Biochemist: This site on a GUN4-like domain-containing protein from Moorena is largely helical, and it mixes leucines and aromatic rings with polar side chains. How does a nanobody cover the greasy parts while satisfying the polar ones?

The target sequence is: MCLVFLESCFLVGWKPKPVLAQKTVKVQPDTEAVNLNLLQPDNLPTDGSVITADTISQTKLTTPSFWWADEQFGGKLLDNWLAYPSKGRVDLVVNRQLWSLLNYLGRYAFINKMGNVARDYDYNTRVFNQRGKPLGAYTCDGNSMCQVEVCIPGQVPLAGKVSTFCQLSQN

The starting nanobody is: QVQLQESGGGLVQAGGSLRLSCAASGSSVTLYFIGWYRQAPGKQRELVAVINGGRTDYADSVKGRFTISRDNAKNTVYLQMDSLRPEDTAVYYCNAVPITNLGLDYWGQGTQVTVSS

The predicted pose of the binder on its target:
């Protein structure tokens, strides 16, 4: 399987970092609370710093397409989202009651598929319910190492592995 | 509506291998997220492996030892379990969630895996 534009090979994603020190790279979601106030029409910034389903038209900003999520439960599972282009992050907001109907595979599938869609636009993904409770995340470290987290209610630390993201306070 | 039938469970010594099969009928496995769960006595059922569209993922406790795969011609999903440990002892269940409706799920009857030390 050759080759090759030399210019493509010259596109140096060569930032070779010695990967031998793997313990320094930790794939963690951002830990700030979701800002649900920005979903109110009167609170949307006009400078493109935050993009939602209600403001996406007419901007040149590239954001992931969430058409698949809009098919779930007749379009009622995904309520809205907050994309932060400068942070490379999208916070998805889902219906609390409908989320509770998904088994673990279904919750994993939603987070994984939405995270994969967002990754194509260099976004990490966080998922919350309408009360601001963290439900999961899809986080990549820029080297194609991605991790899916599914927040389990009432999780007891097993072997001391407690996710800081899943412990965020609800608003 | 898909029906799922697990097979391939049994008794095996620690360090051994088993392959579980989840044969699907009534619908194509390609229309679903397919997962293997397991449940040990007195414990909650846990998801250990997932496959959809050639993408796979695993619980940390089995990563590197278990491999999920799919044979579309046989409409069957497999779980290859290597380097088995006594703590892998459980009833293993196949579960399918339609890609188009995450609110539905379908279960097989389960197959027992027992790993002796």
């Amino acid at each position: 399987m050759c080759l090759v534009f030399l210019e493509s090979c010259f596109l140096v994603g060569w930032k070779p970092k010695p990967v031998l020190a793997q313990k320094t790279v930790k794939v963690q979601p951002d830990t700030e609370a979701v800002n649900l106030n920005l979903l109110q029409p009167d609170n949307l910034p006009t400078d493109g710093s935050v993009i939602t389903a209600d403001t996406i038209s007419q901007t040149k900003l590239t954001t992931p397409s969430f058409w698949w999520a809009d098919e779930q439960f007749g379009g009622k599972l995904l309520d809205n989202w907050l994309a932060y282009p400068s942070k490379g992050r999208v916070d998805l907001v889902v219906n609390r009651q409908l989320w509770s109907l998904l088994n673990y595979l279904g919750r994993y599938a939603f987070i994984n598929k939405m995270g994969n869609v967002a990754r194509d636009y260099d976004y990490n993904t966080r998922v919350f319910n309408q009360r601001g409770k963290p439900l999961g995340a899809y986080t990549c470290d820029g080297n194609s190492m991605c991790q899916v987290e599914v927040c389990i209610p009432g999780q007891v630390p097993l072997a001391g592995k407690v996710s800081t993201f899943c412990q965020l306070s609800q608003n | 509506q898909v029906q799922l039938q697990e097979s391939g469970g049994g008794l095996v010594q620690a360090g051994g291998s088993l392959r579980l099969s989840c044969a699907a009928s009534g619908s194509s496995v390609t229309l679903y997220f397919i997962g293997w769960y397991r449940q040990a006595p007195g414990k909650q059922r846990e998801l250990v492996a997932v496959i959809n569209g050639g993408r796979t993922d695993y619980a940390d406790s089995v990563k590197g030892r278990f491999t999920i795969s799919r044979d579309n011609a046989k409409n069957t999903v497999y779980l290859q379990m290597d380097s088995l440990r006594p703590e892998d002892t459980a009833v293993y269940y196949c579960n399918a969630v339609p890609i188009t409706n995450l609110g539905l799920d379908y279960w097989g009857q389960g197959t027992q895996v027992t790993v002796s030390s």

Structural biologist: All structures and binding effects here are computed, with nothing measured. Numbering runs sequentially along each chain and follows no antibody scheme. Each candidate is compared with the template, meaning the best design so far.

Biochemist: What happens with binder Val50 to Met, in CDR2?

Structural biologist: Valine rests against target Leu105 and Tyr108. The mutation is expected to hurt badly. No reliable binding pose emerges, perhaps because the longer side chain fits poorly there.

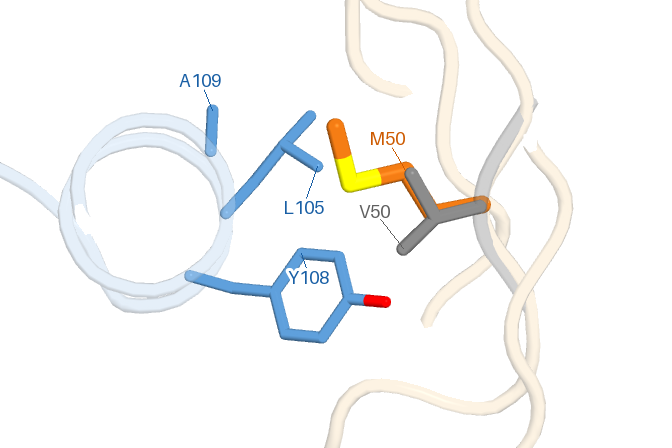
Val50 to Met is overlaid on the template's pose, with the old side chain gray, the new one orange, and target Leu105, Tyr108 and Ala109 blue. Dashes in these pictures mark polar contacts in a single prediction; only those that persist from model to model count as bonds in the text.

Biochemist: And binder Gly35 to Arg, in CDR1?

Structural biologist: Glycine only grazes target Leu105. Arginine is expected to hurt greatly, leaving the complex uncertain. There is probably little room for a large residue.

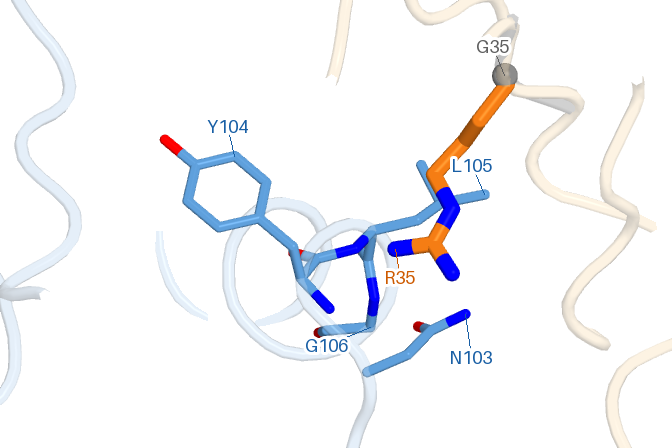
Gly35 to Arg is overlaid on the template's pose near target Tyr104 and Leu105.

Biochemist: What about binder Phe33 to Leu, also in CDR1?

Structural biologist: The ring lies against target Leu105 and Ala109. Replacing it is expected to hurt severely. The nanobody has no dependable placement, which suggests that leucine cannot cover the same surface.

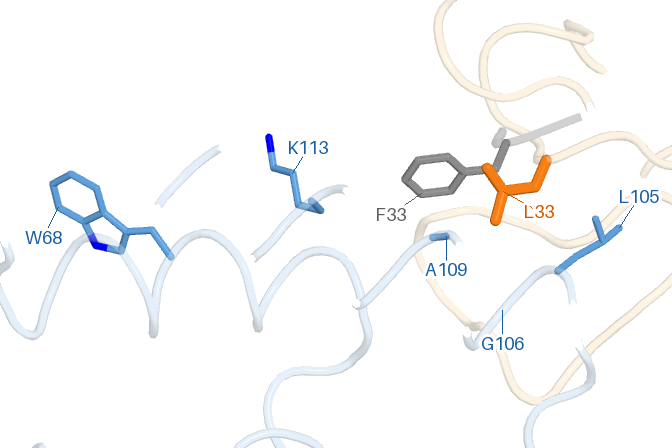
Phe33 to Leu appears with target Leu105, Ala109 and Lys113.

Biochemist: How does binder Asn95 to Leu fare, in CDR3?

Structural biologist: Asparagine hydrogen-bonds to target Asn103 and touches target Leu105. This mutation is expected to hurt a great deal. No convincing pose remains, plausibly because leucine cannot make that bond.

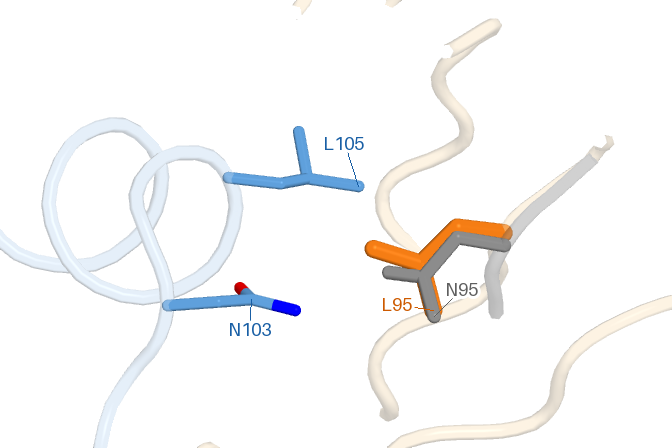
Asn95 to Leu is shown beside target Asn103 and Leu105.

Biochemist: Suppose the binder mutation is Gly35 to Phe.

Structural biologist: Glycine sits just within reach of target Leu105, and the ring is expected to hurt badly. The pose is unresolved, as with arginine, so bulk seems a likelier problem than charge.

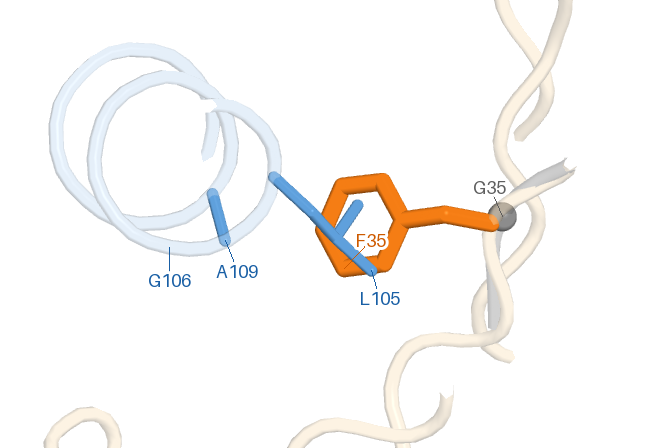
Gly35 to Phe is overlaid on the template's pose near target Leu105 and Gly106.

Biochemist: And binder Leu102 to Lys, in CDR3?

Structural biologist: Leucine nestles against target Trp68, Gln72 and Phe110, and its backbone hydrogen-bonds to that glutamine. Lysine is expected to hurt sharply. No trustworthy arrangement appears, possibly because burying a charge among aromatic rings is costly.

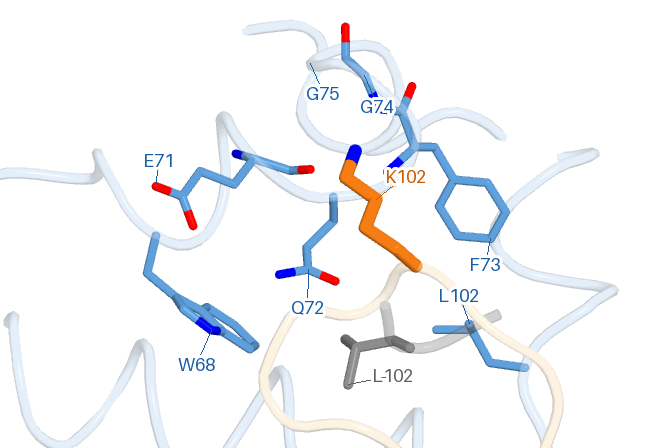
Leu102 to Lys is overlaid on the template's pose near target Trp68, Gln72 and Phe73.

Biochemist: What does binder Phe33 to Ser do?

Structural biologist: It removes the ring from target Leu105 and Ala109, which is expected to hurt greatly. The pose becomes uncertain, and serine is presumably too small and polar for this patch.

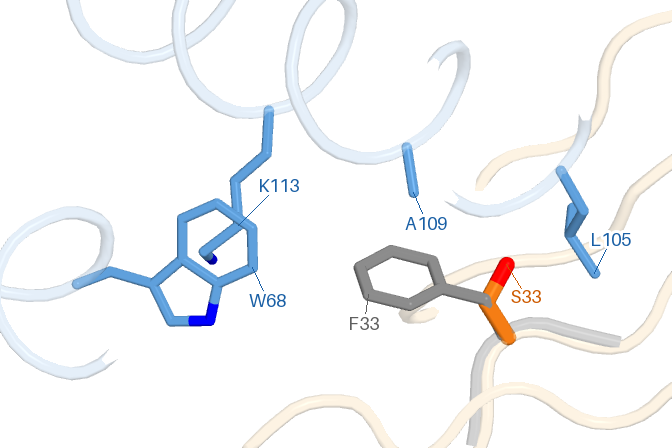
Phe33 to Ser is overlaid on the template's pose near target Leu105 and Ala109.

Biochemist: How about binder Gly103 to Phe, in CDR3?

Structural biologist: Glycine merely brushes target Phe73 and Leu102. The mutation is expected to help, and this candidate becomes the template. The new ring meets target Leu98, Leu101 and Leu102, probably burying more hydrophobic surface. Meanwhile, binder Leu102 trades its contact and backbone bond with target Gln72 for contact with target Phe73.

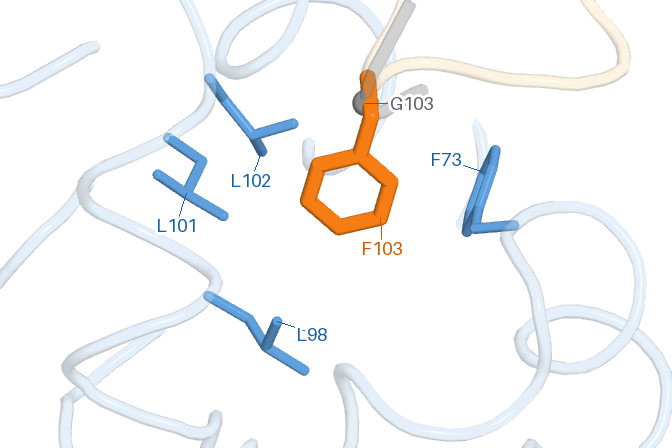
Gly103 to Phe appears with target Phe73, Leu98, Leu101 and Leu102.

Biochemist: What does binder Phe33 to Leu do on this template?

Structural biologist: The ring still covers target Leu105 and Ala109, and leucine is again expected to hurt severely. No reliable pose results, so binder Phe103 apparently cannot compensate.

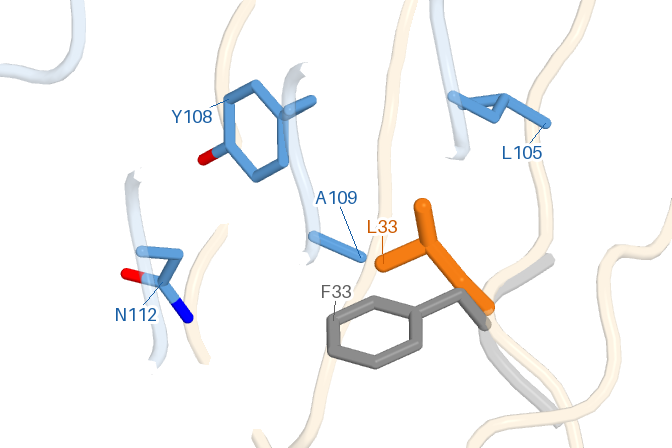
Phe33 to Leu is shown with target Leu105, Tyr108, Ala109 and Asn112.

Biochemist: And binder Asn95 to Gly?

Structural biologist: The amide hydrogen-bonds to target Asn103. Removing it is expected to hurt badly, with no settled pose. Both glycine and leucine lack that bonding group, which points to its importance.

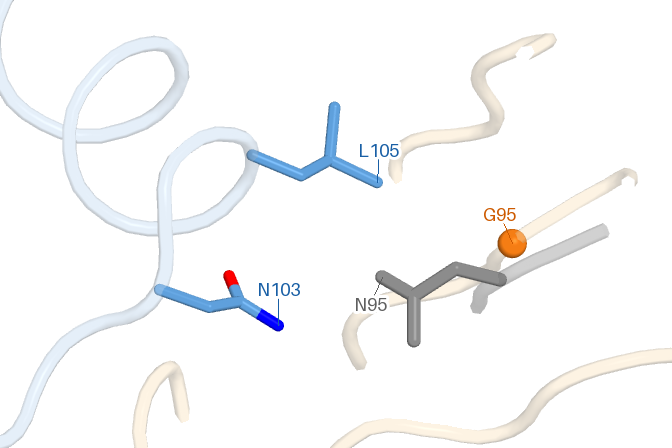
Asn95 to Gly appears beside target Asn103 and Leu105.

Biochemist: What about binder Asp105 to Asn, in CDR3?

Structural biologist: Aspartate touches target Asn103 and hydrogen-bonds to it. Asparagine is expected to help, so it joins the template. It keeps the contact but loses the bond, and the contacts alone do not explain the gain. A neutral group may be cheaper to bury.

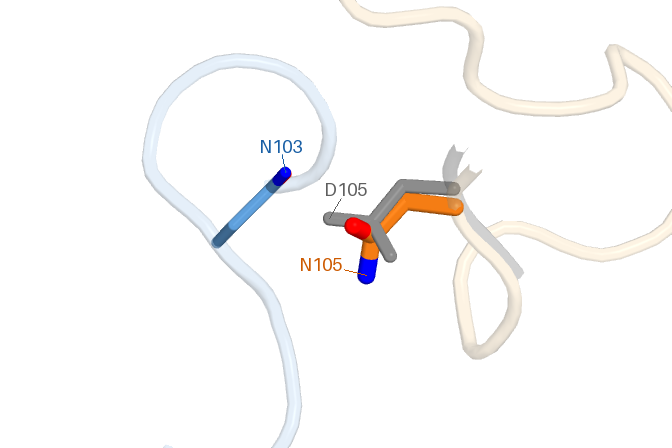
Asp105 to Asn is shown with target Asn103.

Biochemist: How does binder Arg55 to Phe fare, in CDR2?

Structural biologist: In this template, arginine skims target Asn112 and Tyr138. The mutation is expected to make little difference, and the template stays. The ring leans on target Tyr108 and Asn112, apparently without net benefit.

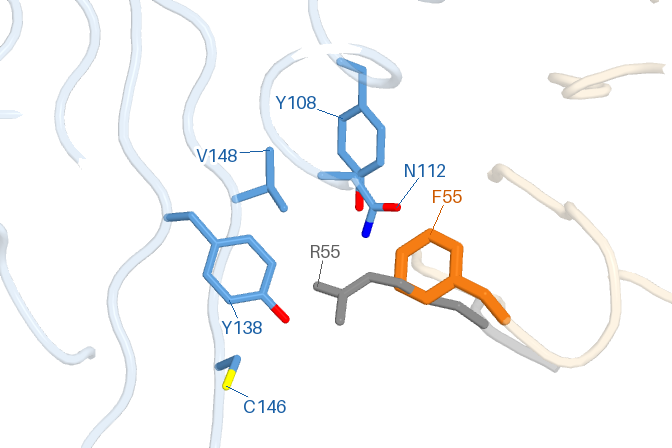
Arg55 to Phe appears with target Tyr108, Asn112 and Tyr138.

Biochemist: And binder Ile99 to Asp, in CDR3?

Structural biologist: Isoleucine now makes only glancing contact with target Gln72 and Phe73. Aspartate is expected to help and is carried forward. It keeps those light contacts and also approaches target Lys113. Charge attraction could contribute, although no salt bridge is evident.

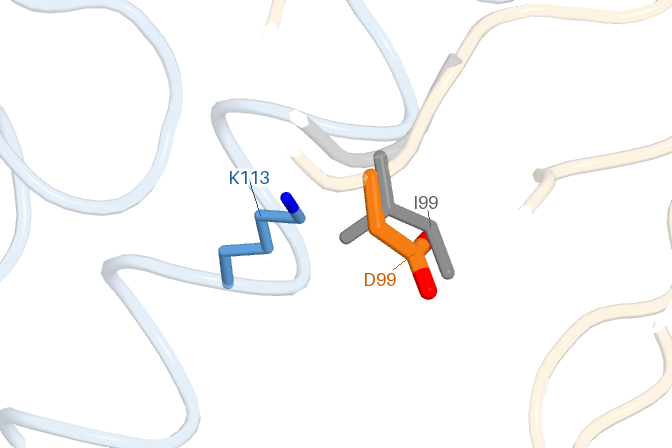
Ile99 to Asp is shown with target Lys113.

Biochemist: What happens with binder Phe33 to Tyr?

Structural biologist: Phenylalanine now spans target Leu105, Tyr108, Ala109, Asn112 and Lys113. Adding a hydroxyl is expected neither to help nor to hurt, so phenylalanine stays. Tyrosine hydrogen-bonds to target Asn112 and retains the other contacts, suggesting that the shared ring is what matters.

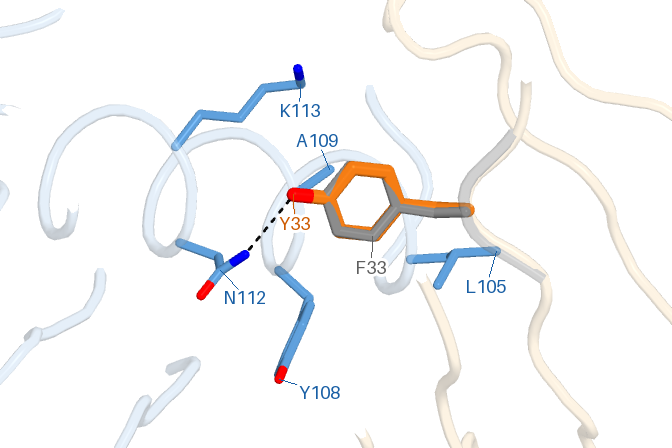
Phe33 to Tyr appears with target Leu105, Tyr108, Ala109, Asn112 and Lys113.

Biochemist: And binder Arg55 to Asn?

Structural biologist: Here arginine hydrogen-bonds to target Tyr108 and Asn112. The expected effect is neutral, and the template stands. Asparagine makes no lasting target contact, so those bonds probably contribute little.

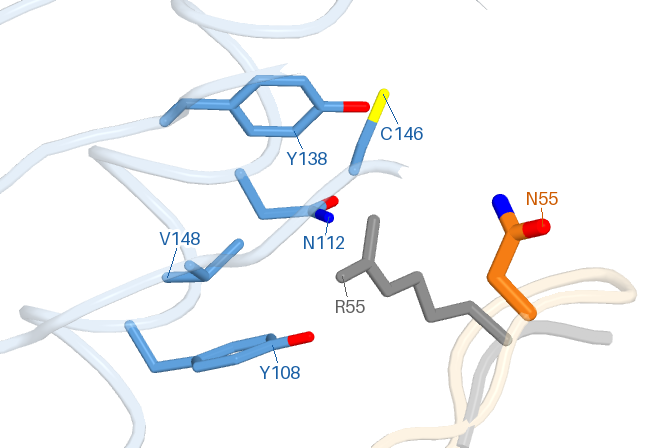
Arg55 to Asn is shown with target Tyr108, Asn112 and Tyr138.

Biochemist: What about binder Phe33 to Asn?

Structural biologist: The ring lies along the target helix from Leu105 to Lys113. Asparagine is expected to hurt. It retains only target Leu105 and Ala109, and the reduced coverage is the likely cause. Elsewhere, binder Leu47, Val97 and Leu102 lose contacts with that helix, while new ones form with target Leu158 and Ala159.

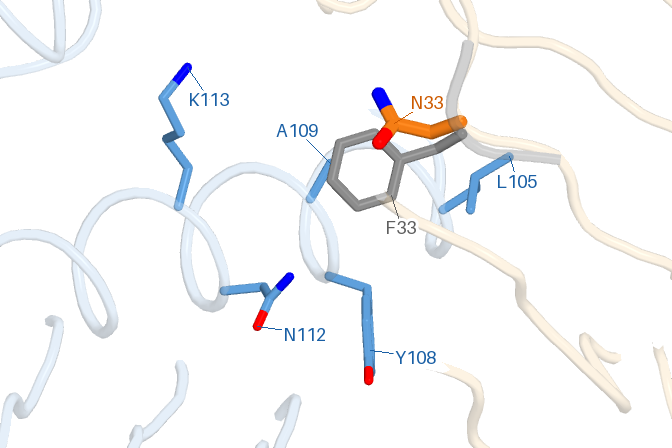
Phe33 to Asn appears with target Leu105, Tyr108, Ala109, Asn112 and Lys113.

Biochemist: How does binder Val50 to Gln fare?

Structural biologist: Valine sits against target Leu105 and Tyr108, and this replacement is expected to hurt. Glutamine keeps both contacts and hydrogen-bonds to the tyrosine, but binder Asn95 loses touch with target Leu105. As with methionine, extra length may disturb a close fit.

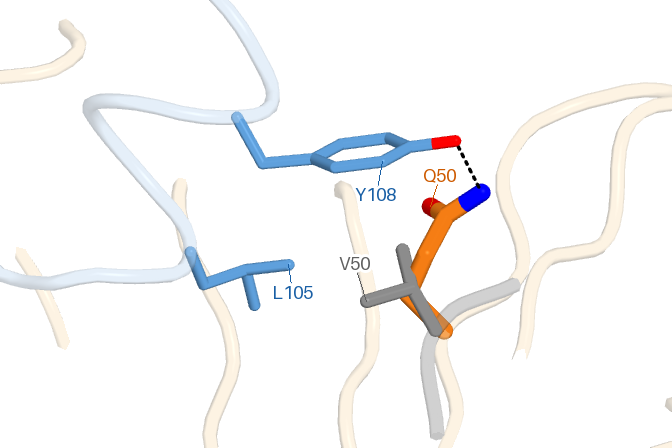
Val50 to Gln is shown beside target Leu105 and Tyr108.

Biochemist: And binder Thr100 to Arg, in CDR3?

Structural biologist: Threonine's backbone hydrogen-bonds to that of target Gly74. Essentially no change is expected, so threonine stays. Arginine preserves the bond, presumably because it needs no particular side chain.

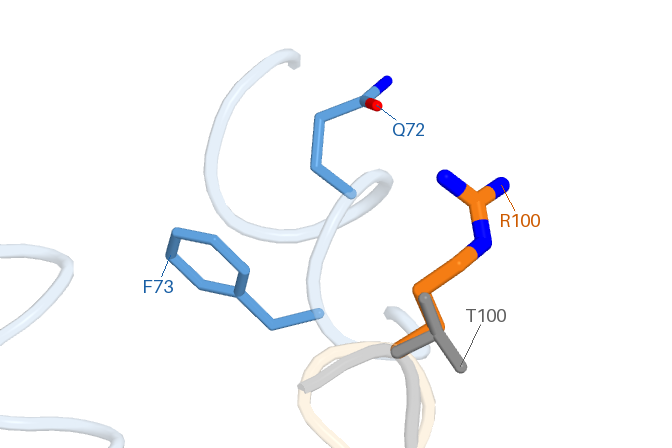
Thr100 to Arg appears near target Gln72 and Phe73.

Biochemist: Which design comes out best overall?

Structural biologist: The one combining Gly103 to Phe, Asp105 to Asn and Ile99 to Asp. Together, these binder mutations are expected to help greatly relative to the start.

Its sequence is: QVQLQESGGGLVQAGGSLRLSCAASGSSVTLYFIGWYRQAPGKQRELVAVINGGRTDYADSVKGRFTISRDNAKNTVYLQMDSLRPEDTAVYYCNAVPDTNLFLNYWGQGTQVTVSS

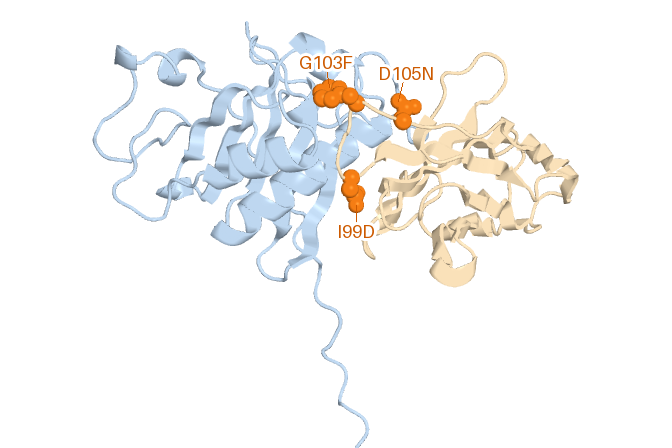
The whole final complex shows the target in pale blue and the binder in pale orange, with the mutated side chains Asp99, Phe103 and Asn105 as orange spheres.

Biochemist: So what does this target want from a binder?

Structural biologist: The predictions favor a close hydrophobic fit around target Leu105, Tyr108 and Ala109, supplied by an aromatic ring at binder position 33, compact valine at 50 and glycine at 35. Binder Tyr37, Leu47, Asp57 and Val97 also line this patch, although no candidate varies them.

In CDR3, they favor leucine at 102 against the target's aromatic rings and phenylalanine at 103 against its leucine cluster. Asparagines at binder positions 95 and 105 suit target Asn103, and aspartate is preferred at 99, near target Lys113. Binder positions 55 and 100 tolerate the replacements considered.

They argue against bulk at binder position 35, longer chains at 50, lysine at 102, and losing either the ring at 33 or the amide at 95. An added hydrogen bond does not by itself improve predicted binding.